A tryptophan on a loop sits amid this binding site, with a hydrophobic patch of strand residues beside it and acidic loops nearby. The site belongs to our target, a UBP-type domain-containing protein, and the binder is a helical miniprotein of 70 residues. Every verdict on binding here comes from assessing the interface of a predicted structure, so neither structures nor outcomes are measured.

Target sequence: MKQCTHADALPHPEPEPRSETCPECLAEGTDPVQLRLCLVCGHVGCCDSSPRQHATAHHKETGHPVMRTFEPGENWRWCFVDHVLV

Starting binder: MEKIYDLDDLLDYLVKKFKLKSGTDAASFMIKELRKKSKKEAELVNEVFSQGNKADEKSFNKVKDLALSL

The two are predicted to dock like this:
């Protein structure tokens, strides 16, 4: 299986969420479908099924490589650079 | 016969079959769909997804069978 190293460089402990929901969605008047948490800085952004895909946009703007699901009952992490669960 | 050798293949399979936007949406989709009928199976999938590349073959095969059953 492919090894990803980006999760090895994450802050410990993980950053506090900067908000309870996606602030870009609030500012734009859109509704997030699901939420993601950036594990580098704590940005909370909407998922790719959401109209504006703010979590992916955050990765593109910052280069931050790893996020996790911010949905209740889910705890998987994703590397945007390597396109794998980590 | 499905050519699903790892979790990335499994997520791509779900994206294609259910016309989802991405692999991360597929991960949430699978957990939420399984939770509708079995919290135990949803938690198994959640645990295996949290292990990523470190999941053993036996656990991966259970998750693969669940994905194929959707």
């Amino acid at each position: 299986m492919k090894q990803c190293t980006h999760a090895d460089a994450l802050p410990h402990p993980e950053p506090e969420p900067r908000s309870e929901t996606c602030p870009e969605c609030l500012a734009e008047g859109t509704d997030p479908v699901q939420l993601r948490l950036c594990l580098v800085c704590g940005h909370v952004g909407c998922c790719d099924s959401s109209p504006r895909q703010h979590a992916t946009a955050h990765h593109k703007e910052t280069g931050h490589p790893v996020m996790r699901t911010f949905e209740p009952g889910e705890n998987w992490r994703w590397c945007f650079v390597d396109h794998v669960l980590v | 016969m499905e050519k699903i050798y790892d979790l990335d293949d499994l997520l791509d399979y779900l994206v294609k079959k259910f016309k989802l936007k991405s692999g991360t949406d597929a991960a949430s989709f699978m957990i939420k769909e399984l939770r509708k009928k079995s919290k135990k199976e949803a938690e198994l999938v959640n645990e295996v997804f949290s292990q990523g590349n470190k999941a053993d073959e036996k656990s991966f095969n259970k998750v693969k069978d669940l994905a194929l059953s959707l």

The binder's second helix supplies much of the starting interface. Its Thr24 rests against the target's Met67, Trp78 and that loop tryptophan, Trp76, while its Asp25 and Lys32 form salt bridges. The first and third helices both reach the target's Leu85. Each mutant carries a single replacement and is compared with the incumbent, the best design so far.

Changing the binder's Thr24 to Ile is predicted to weaken binding. Isoleucine keeps the contacts with the target's Met67, Trp76 and Trp78 and extends to Phe80. More hydrophobic surface seems a natural match for this patch, but the larger side chain may fit it awkwardly. The starting design remains the incumbent.

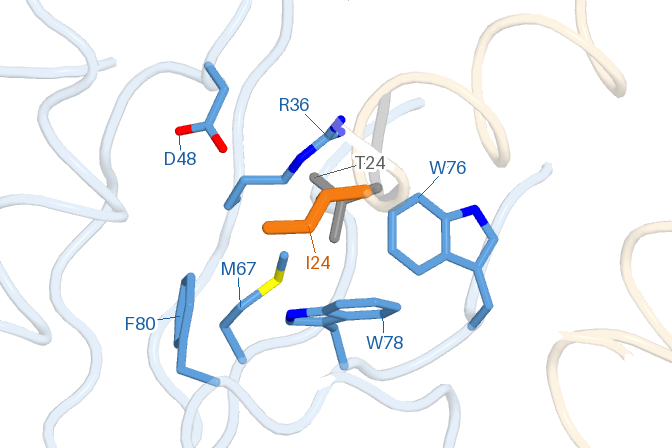
Thr24 to Ile, with the old side chain in gray, the new one in orange and target residues, including Met67, Trp76, Trp78 and Phe80, in blue. In every panel, a dashed line is a polar contact in that particular model; the text counts only contacts that most of the models share.

In the binder's third helix, Phe49 to Leu leaves predicted binding about the same. Both side chains lie against the target's Trp76 and Leu85, which suggests that a sizeable aliphatic group can stand in for the aromatic ring. Phenylalanine stays.

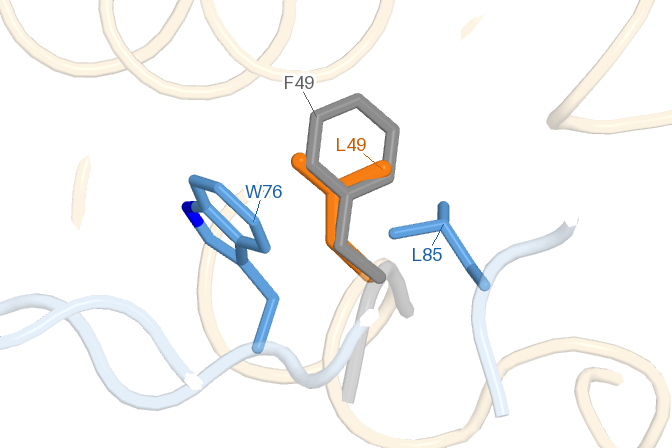
Phe49 to Leu, beside the target's Trp76 and Leu85.

Gly23 to Pro, at the start of the binder's second helix, is predicted to boost binding. Glycine has no steady contact with the target, whereas the proline ring meets Trp78. Proline pairs well with aromatic faces and restricts the backbone in a way that suits a helix's first turn, so both packing and stiffening may contribute. This mutant becomes the incumbent.

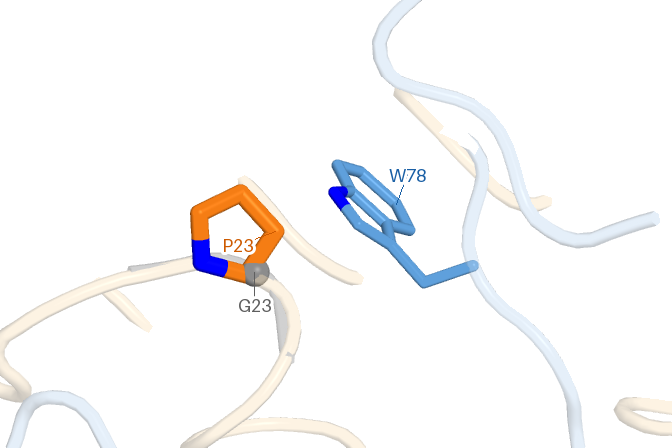
Gly23 to Pro, with the target's Trp78.

Ser50 to His, in the third helix, is expected to make little difference. The binder's serine hydrogen bonds to the target's Asn75; histidine bonds to that residue's backbone and leans against it. One polar attachment appears to be about as useful as the other, and serine is retained.

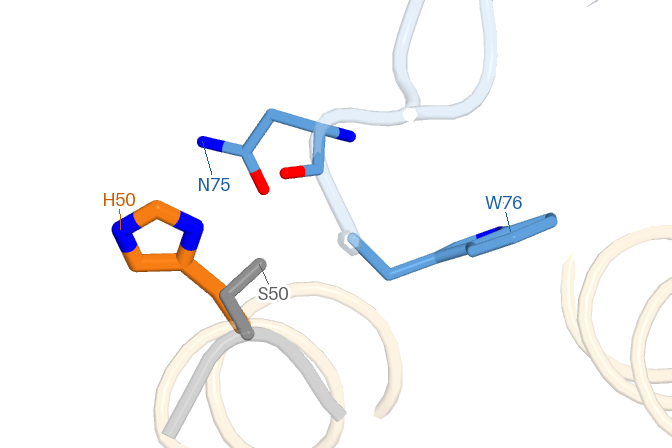
Ser50 to His, near the target's Asn75 and Trp76.

Farther along the second helix, the Arg35 to Val mutant is predicted to bind about as well as the incumbent. Valine gives up arginine's hydrogen bond to the backbone of the target's Gly73 and finds no lasting partner. The binder's Asn46 picks up a bond to that same backbone, perhaps compensating. The replacement is set aside.

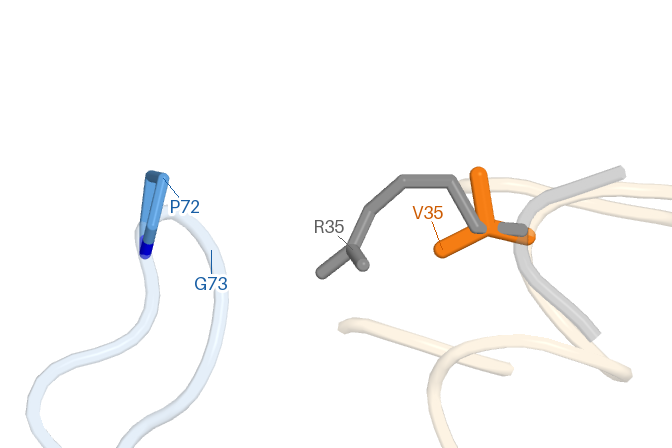
Arg35 to Val, with the target's Pro72 and Gly73.

With the binder's Thr24 changed to Glu, predicted binding is essentially unchanged. Glutamate still touches the target's Met67, Trp76 and Trp78 and adds a hydrogen bond to Trp78. It also brings a negative charge close to the target's Asp48, which loses its hydrogen bond with the binder's Ser22. Gains and costs may cancel, and the incumbent stands.

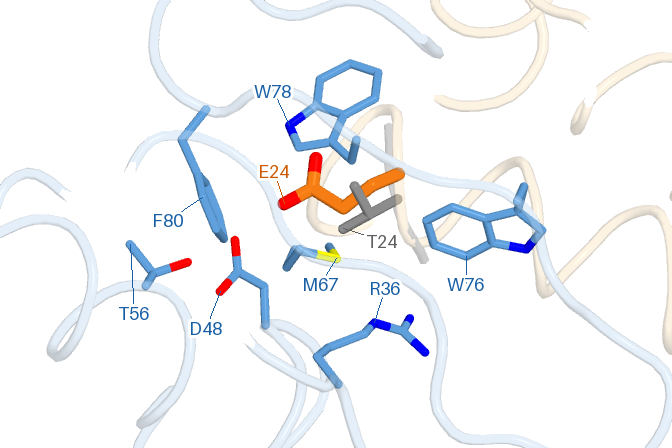
Thr24 to Glu, among target residues including Asp48, Met67, Trp76 and Trp78.

At the same position, Thr24 to Pro is predicted to strengthen binding. Proline contacts the same target residues as threonine, Met67, Trp76 and Trp78, while the binder's neighboring Asp25 shifts its packing from the target's Ser49 to Cys47. With so little change in partners, the likely explanation is shape: a compact ring may seat well on the patch and steady the beginning of the helix. Pro24 joins Pro23 in the incumbent.

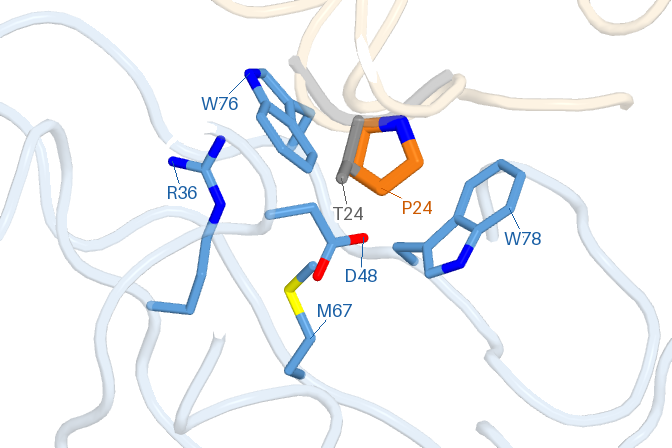
Thr24 to Pro, with the target's Arg36, Asp48, Met67, Trp76 and Trp78.

Over in the binder's first helix, Asp8 to Asn is expected to help. Aspartate rests against the target's Val84, whereas asparagine hydrogen bonds to the backbone of His83 in the same strand. The side chains are similar in size, but the amide can donate a hydrogen bond and carries no charge toward an acidic target. Either feature could explain the gain, and Asn8 is carried forward.

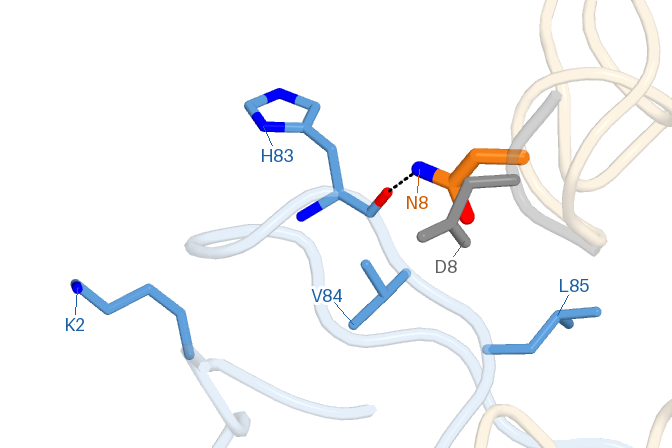
Asp8 to Asn, alongside the target's Lys2, His83, Val84 and Leu85.

Ser50 to Trp has no clear effect on predicted binding. In place of serine's hydrogen bond to the target's Asn75, the large ring spreads across Asn75, Trp76 and Arg77. Some second-helix contacts disappear, including the bond from the binder's Ser28 to the target's Arg36, so the added surface may be paid for elsewhere. Tryptophan is not adopted.

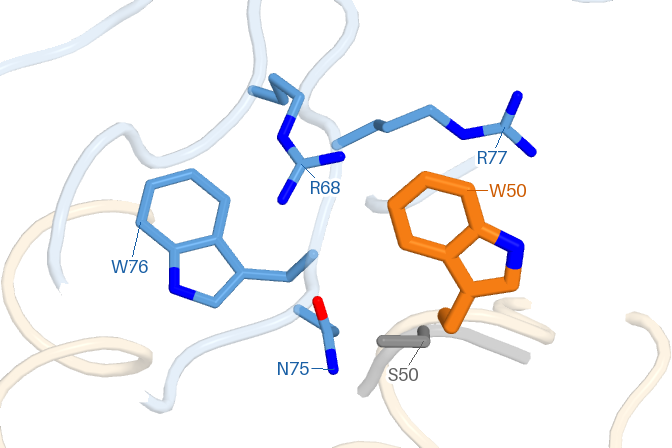
Ser50 to Trp, with the target's Arg68, Asn75, Trp76 and Arg77.

In the loop after the binder's third helix, Gly52 to Ser is expected neither to help nor to hurt. Glycine only grazes the target's Leu85, while serine settles against Leu85 and Val86. These contacts at the very end of the target chain seem to add little, and glycine stays.

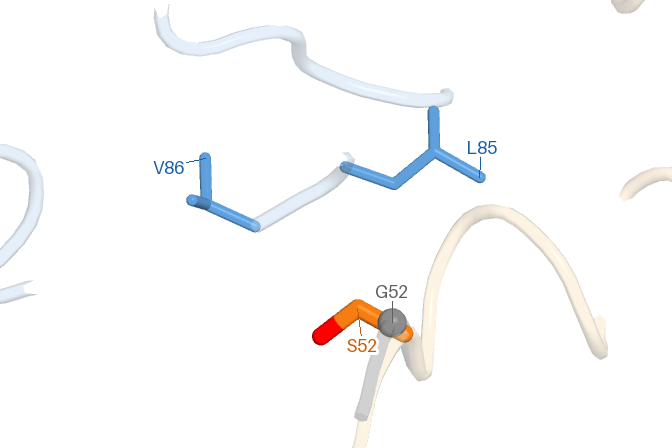
Gly52 to Ser, next to the target's Leu85 and Val86.

Changing the binder's Pro24 to Leu is predicted to diminish binding sharply. Leucine retains the target's Met67, Trp76 and Trp78 as partners and reaches Phe80, just as isoleucine does. Both bulky hydrophobic replacements fare poorly while flexible, unbranched glutamate is tolerated, so the patch may have trouble accommodating branched bulk. This mutant also sacrifices proline's rigidity, which could account for the size of the drop. Pro24 is kept.

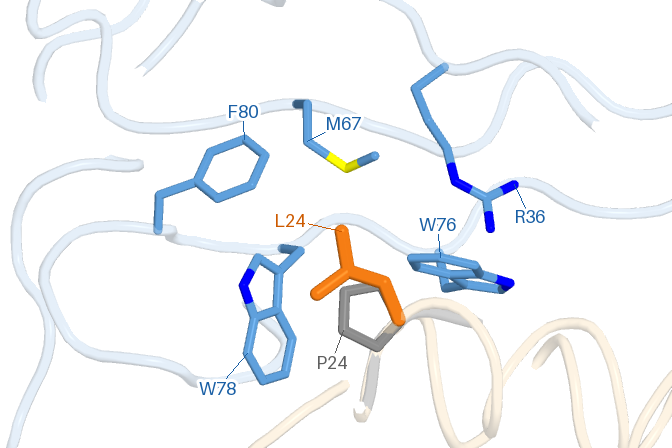
Pro24 to Leu, with the target's Arg36, Met67, Trp76, Trp78 and Phe80.

The Ile31 to Thr mutant, altered midway along the second helix, is predicted to bind worse. Either residue touches the target's Glu74, so the contacts offer no clear explanation. One possibility is that isoleucine covers the glutamate's carbon stem more fully; threonine is also generally less favorable within a helix. The incumbent keeps isoleucine.

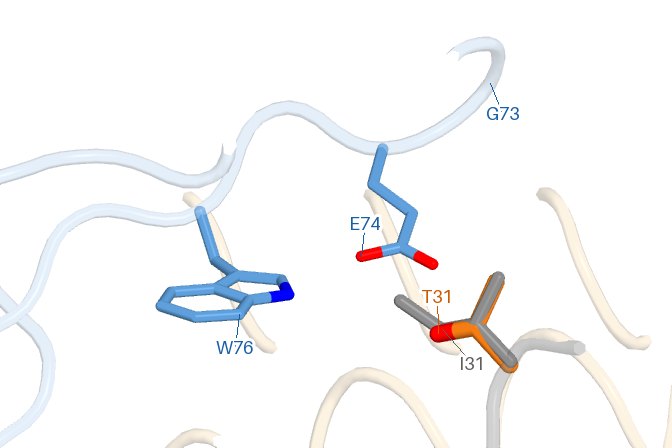
Ile31 to Thr, near the target's Gly73, Glu74 and Trp76.

Asn53 to Gln, in the loop beyond the third helix, comes out level with the incumbent in predicted binding. The incumbent's asparagine just brushes the target's Leu85. The longer glutamine hydrogen bonds to the backbone of the target's Lys2 and Cys4 and touches Val84. Pinning down flexible segments may cost as much as these bonds return, and the replacement is dropped.

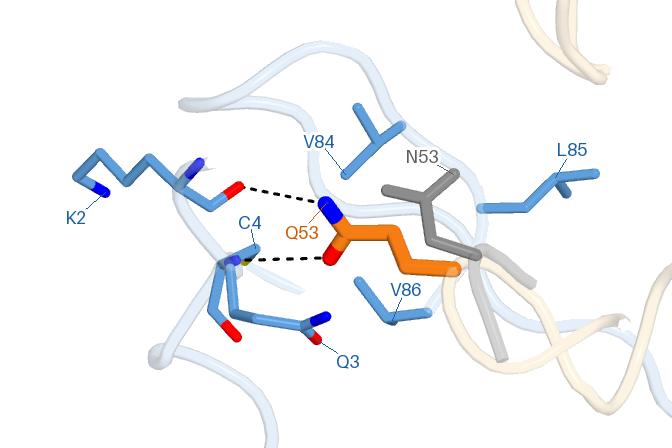
Asn53 to Gln, with target residues including Lys2, Cys4, Val84 and Leu85.

Predicted binding holds steady when the binder's Arg35 changes to Tyr. Tyrosine preserves the hydrogen bond to the backbone of the target's Gly73 and also lies against that residue. Since arginine, valine and tyrosine all perform similarly, this position appears permissive. Arginine remains.

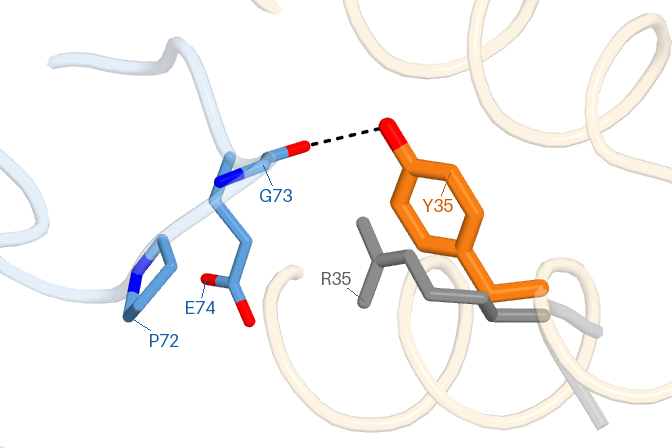
Arg35 to Tyr, beside the target's Pro72, Gly73 and Glu74.

Phe49 to Ala, in the third helix, is expected to hurt. Where the ring spans the target's Trp76 and Leu85, alanine's methyl group scarcely reaches them. Given that leucine is tolerated, the position probably needs enough hydrophobic volume to fill this space, aromatic or otherwise. The binder keeps Phe49.

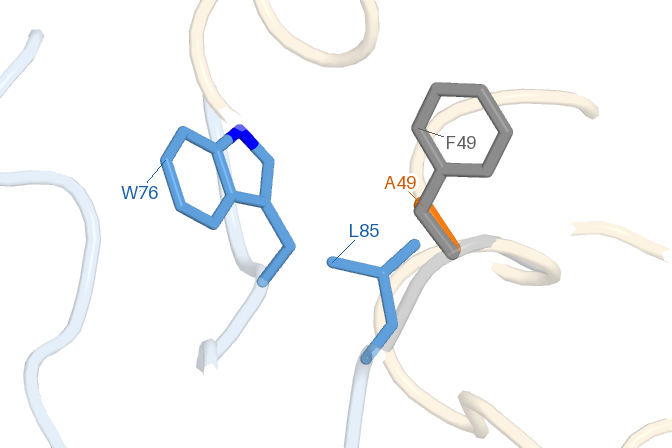
Phe49 to Ala, with the target's Trp76 and Leu85.

In the second helix, Asp25 to Leu is predicted to weaken binding. Although it sits near the target's negatively charged Asp48, aspartate forms a salt bridge with Arg36 and hydrogen bonds to the side chain and backbone of Ser49. Leucine lies against the target's Cys47, Asp48 and Ser49 but cannot make those polar bonds, the likely source of the loss. The binder's Lys21 also loses contact with that loop. Aspartate stays.

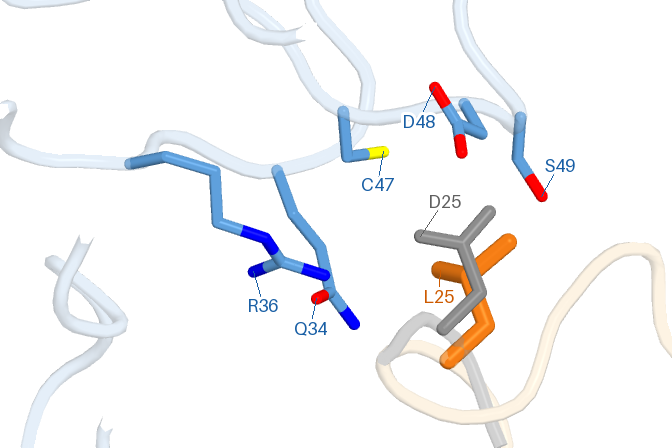
Asp25 to Leu, with the target's Gln34, Arg36, Cys47, Asp48 and Ser49.

The Asp25 to Lys mutant is predicted to bind far worse. A positive charge might look attractive beside the target's Asp48, but lysine makes no salt bridge there and touches only Ser49. Aspartate's polar bonds vanish, and repulsion from the target's Arg36 may explain why this costs more than leucine does. The incumbent is unchanged.

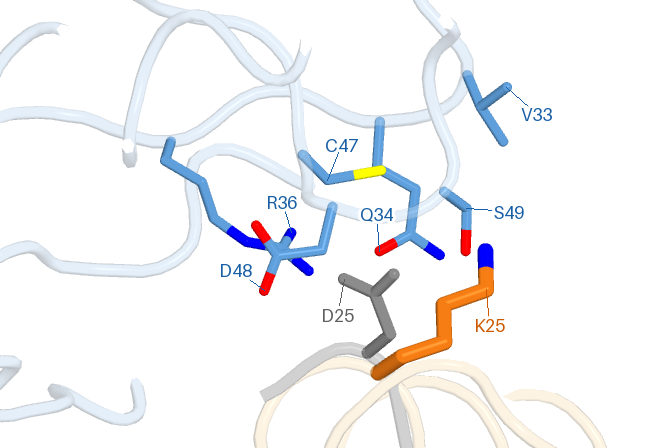
Asp25 to Lys, among target residues including Arg36, Cys47, Asp48 and Ser49.

The best design overall combines Asp8 to Asn, Gly23 to Pro and Thr24 to Pro. It is predicted to bind far better than the starting binder, and its interface is modeled with confidence.

Final binder: MEKIYDLNDLLDYLVKKFKLKSPPDAASFMIKELRKKSKKEAELVNEVFSQGNKADEKSFNKVKDLALSL

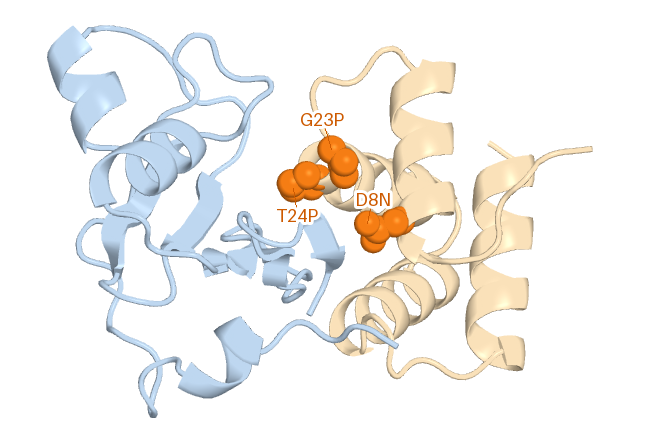
The whole final complex, with the target in pale blue, the binder in pale orange and the side chains that differ from the start as orange spheres.

For this target, the predictions favor a binder helix that begins with compact, rigid residues: Pro23 against the target's Trp78, and Pro24 against its Met67, Trp76 and Trp78. They favor aspartate at binder position 25, paired with the target's Arg36 and Ser49. Around that core, they prefer isoleucine over threonine at position 31, a substantial hydrophobic side chain at position 49 for the target's Trp76 and Leu85, and a neutral amide at position 8 for the backbone of its His83.

The binder's Ser28 and Lys32 supply further polar contacts, and its Leu7 and Leu11 cover the target's Leu85, though no mutant tests their importance. Binder positions 35, 50, 52 and 53 tolerate the replacements tried, with no predicted reward for extra contacts. The choices the predictions discourage are isoleucine or leucine at position 24, a hydrophobic or especially a positive residue at 25, and shrinking position 49 to alanine.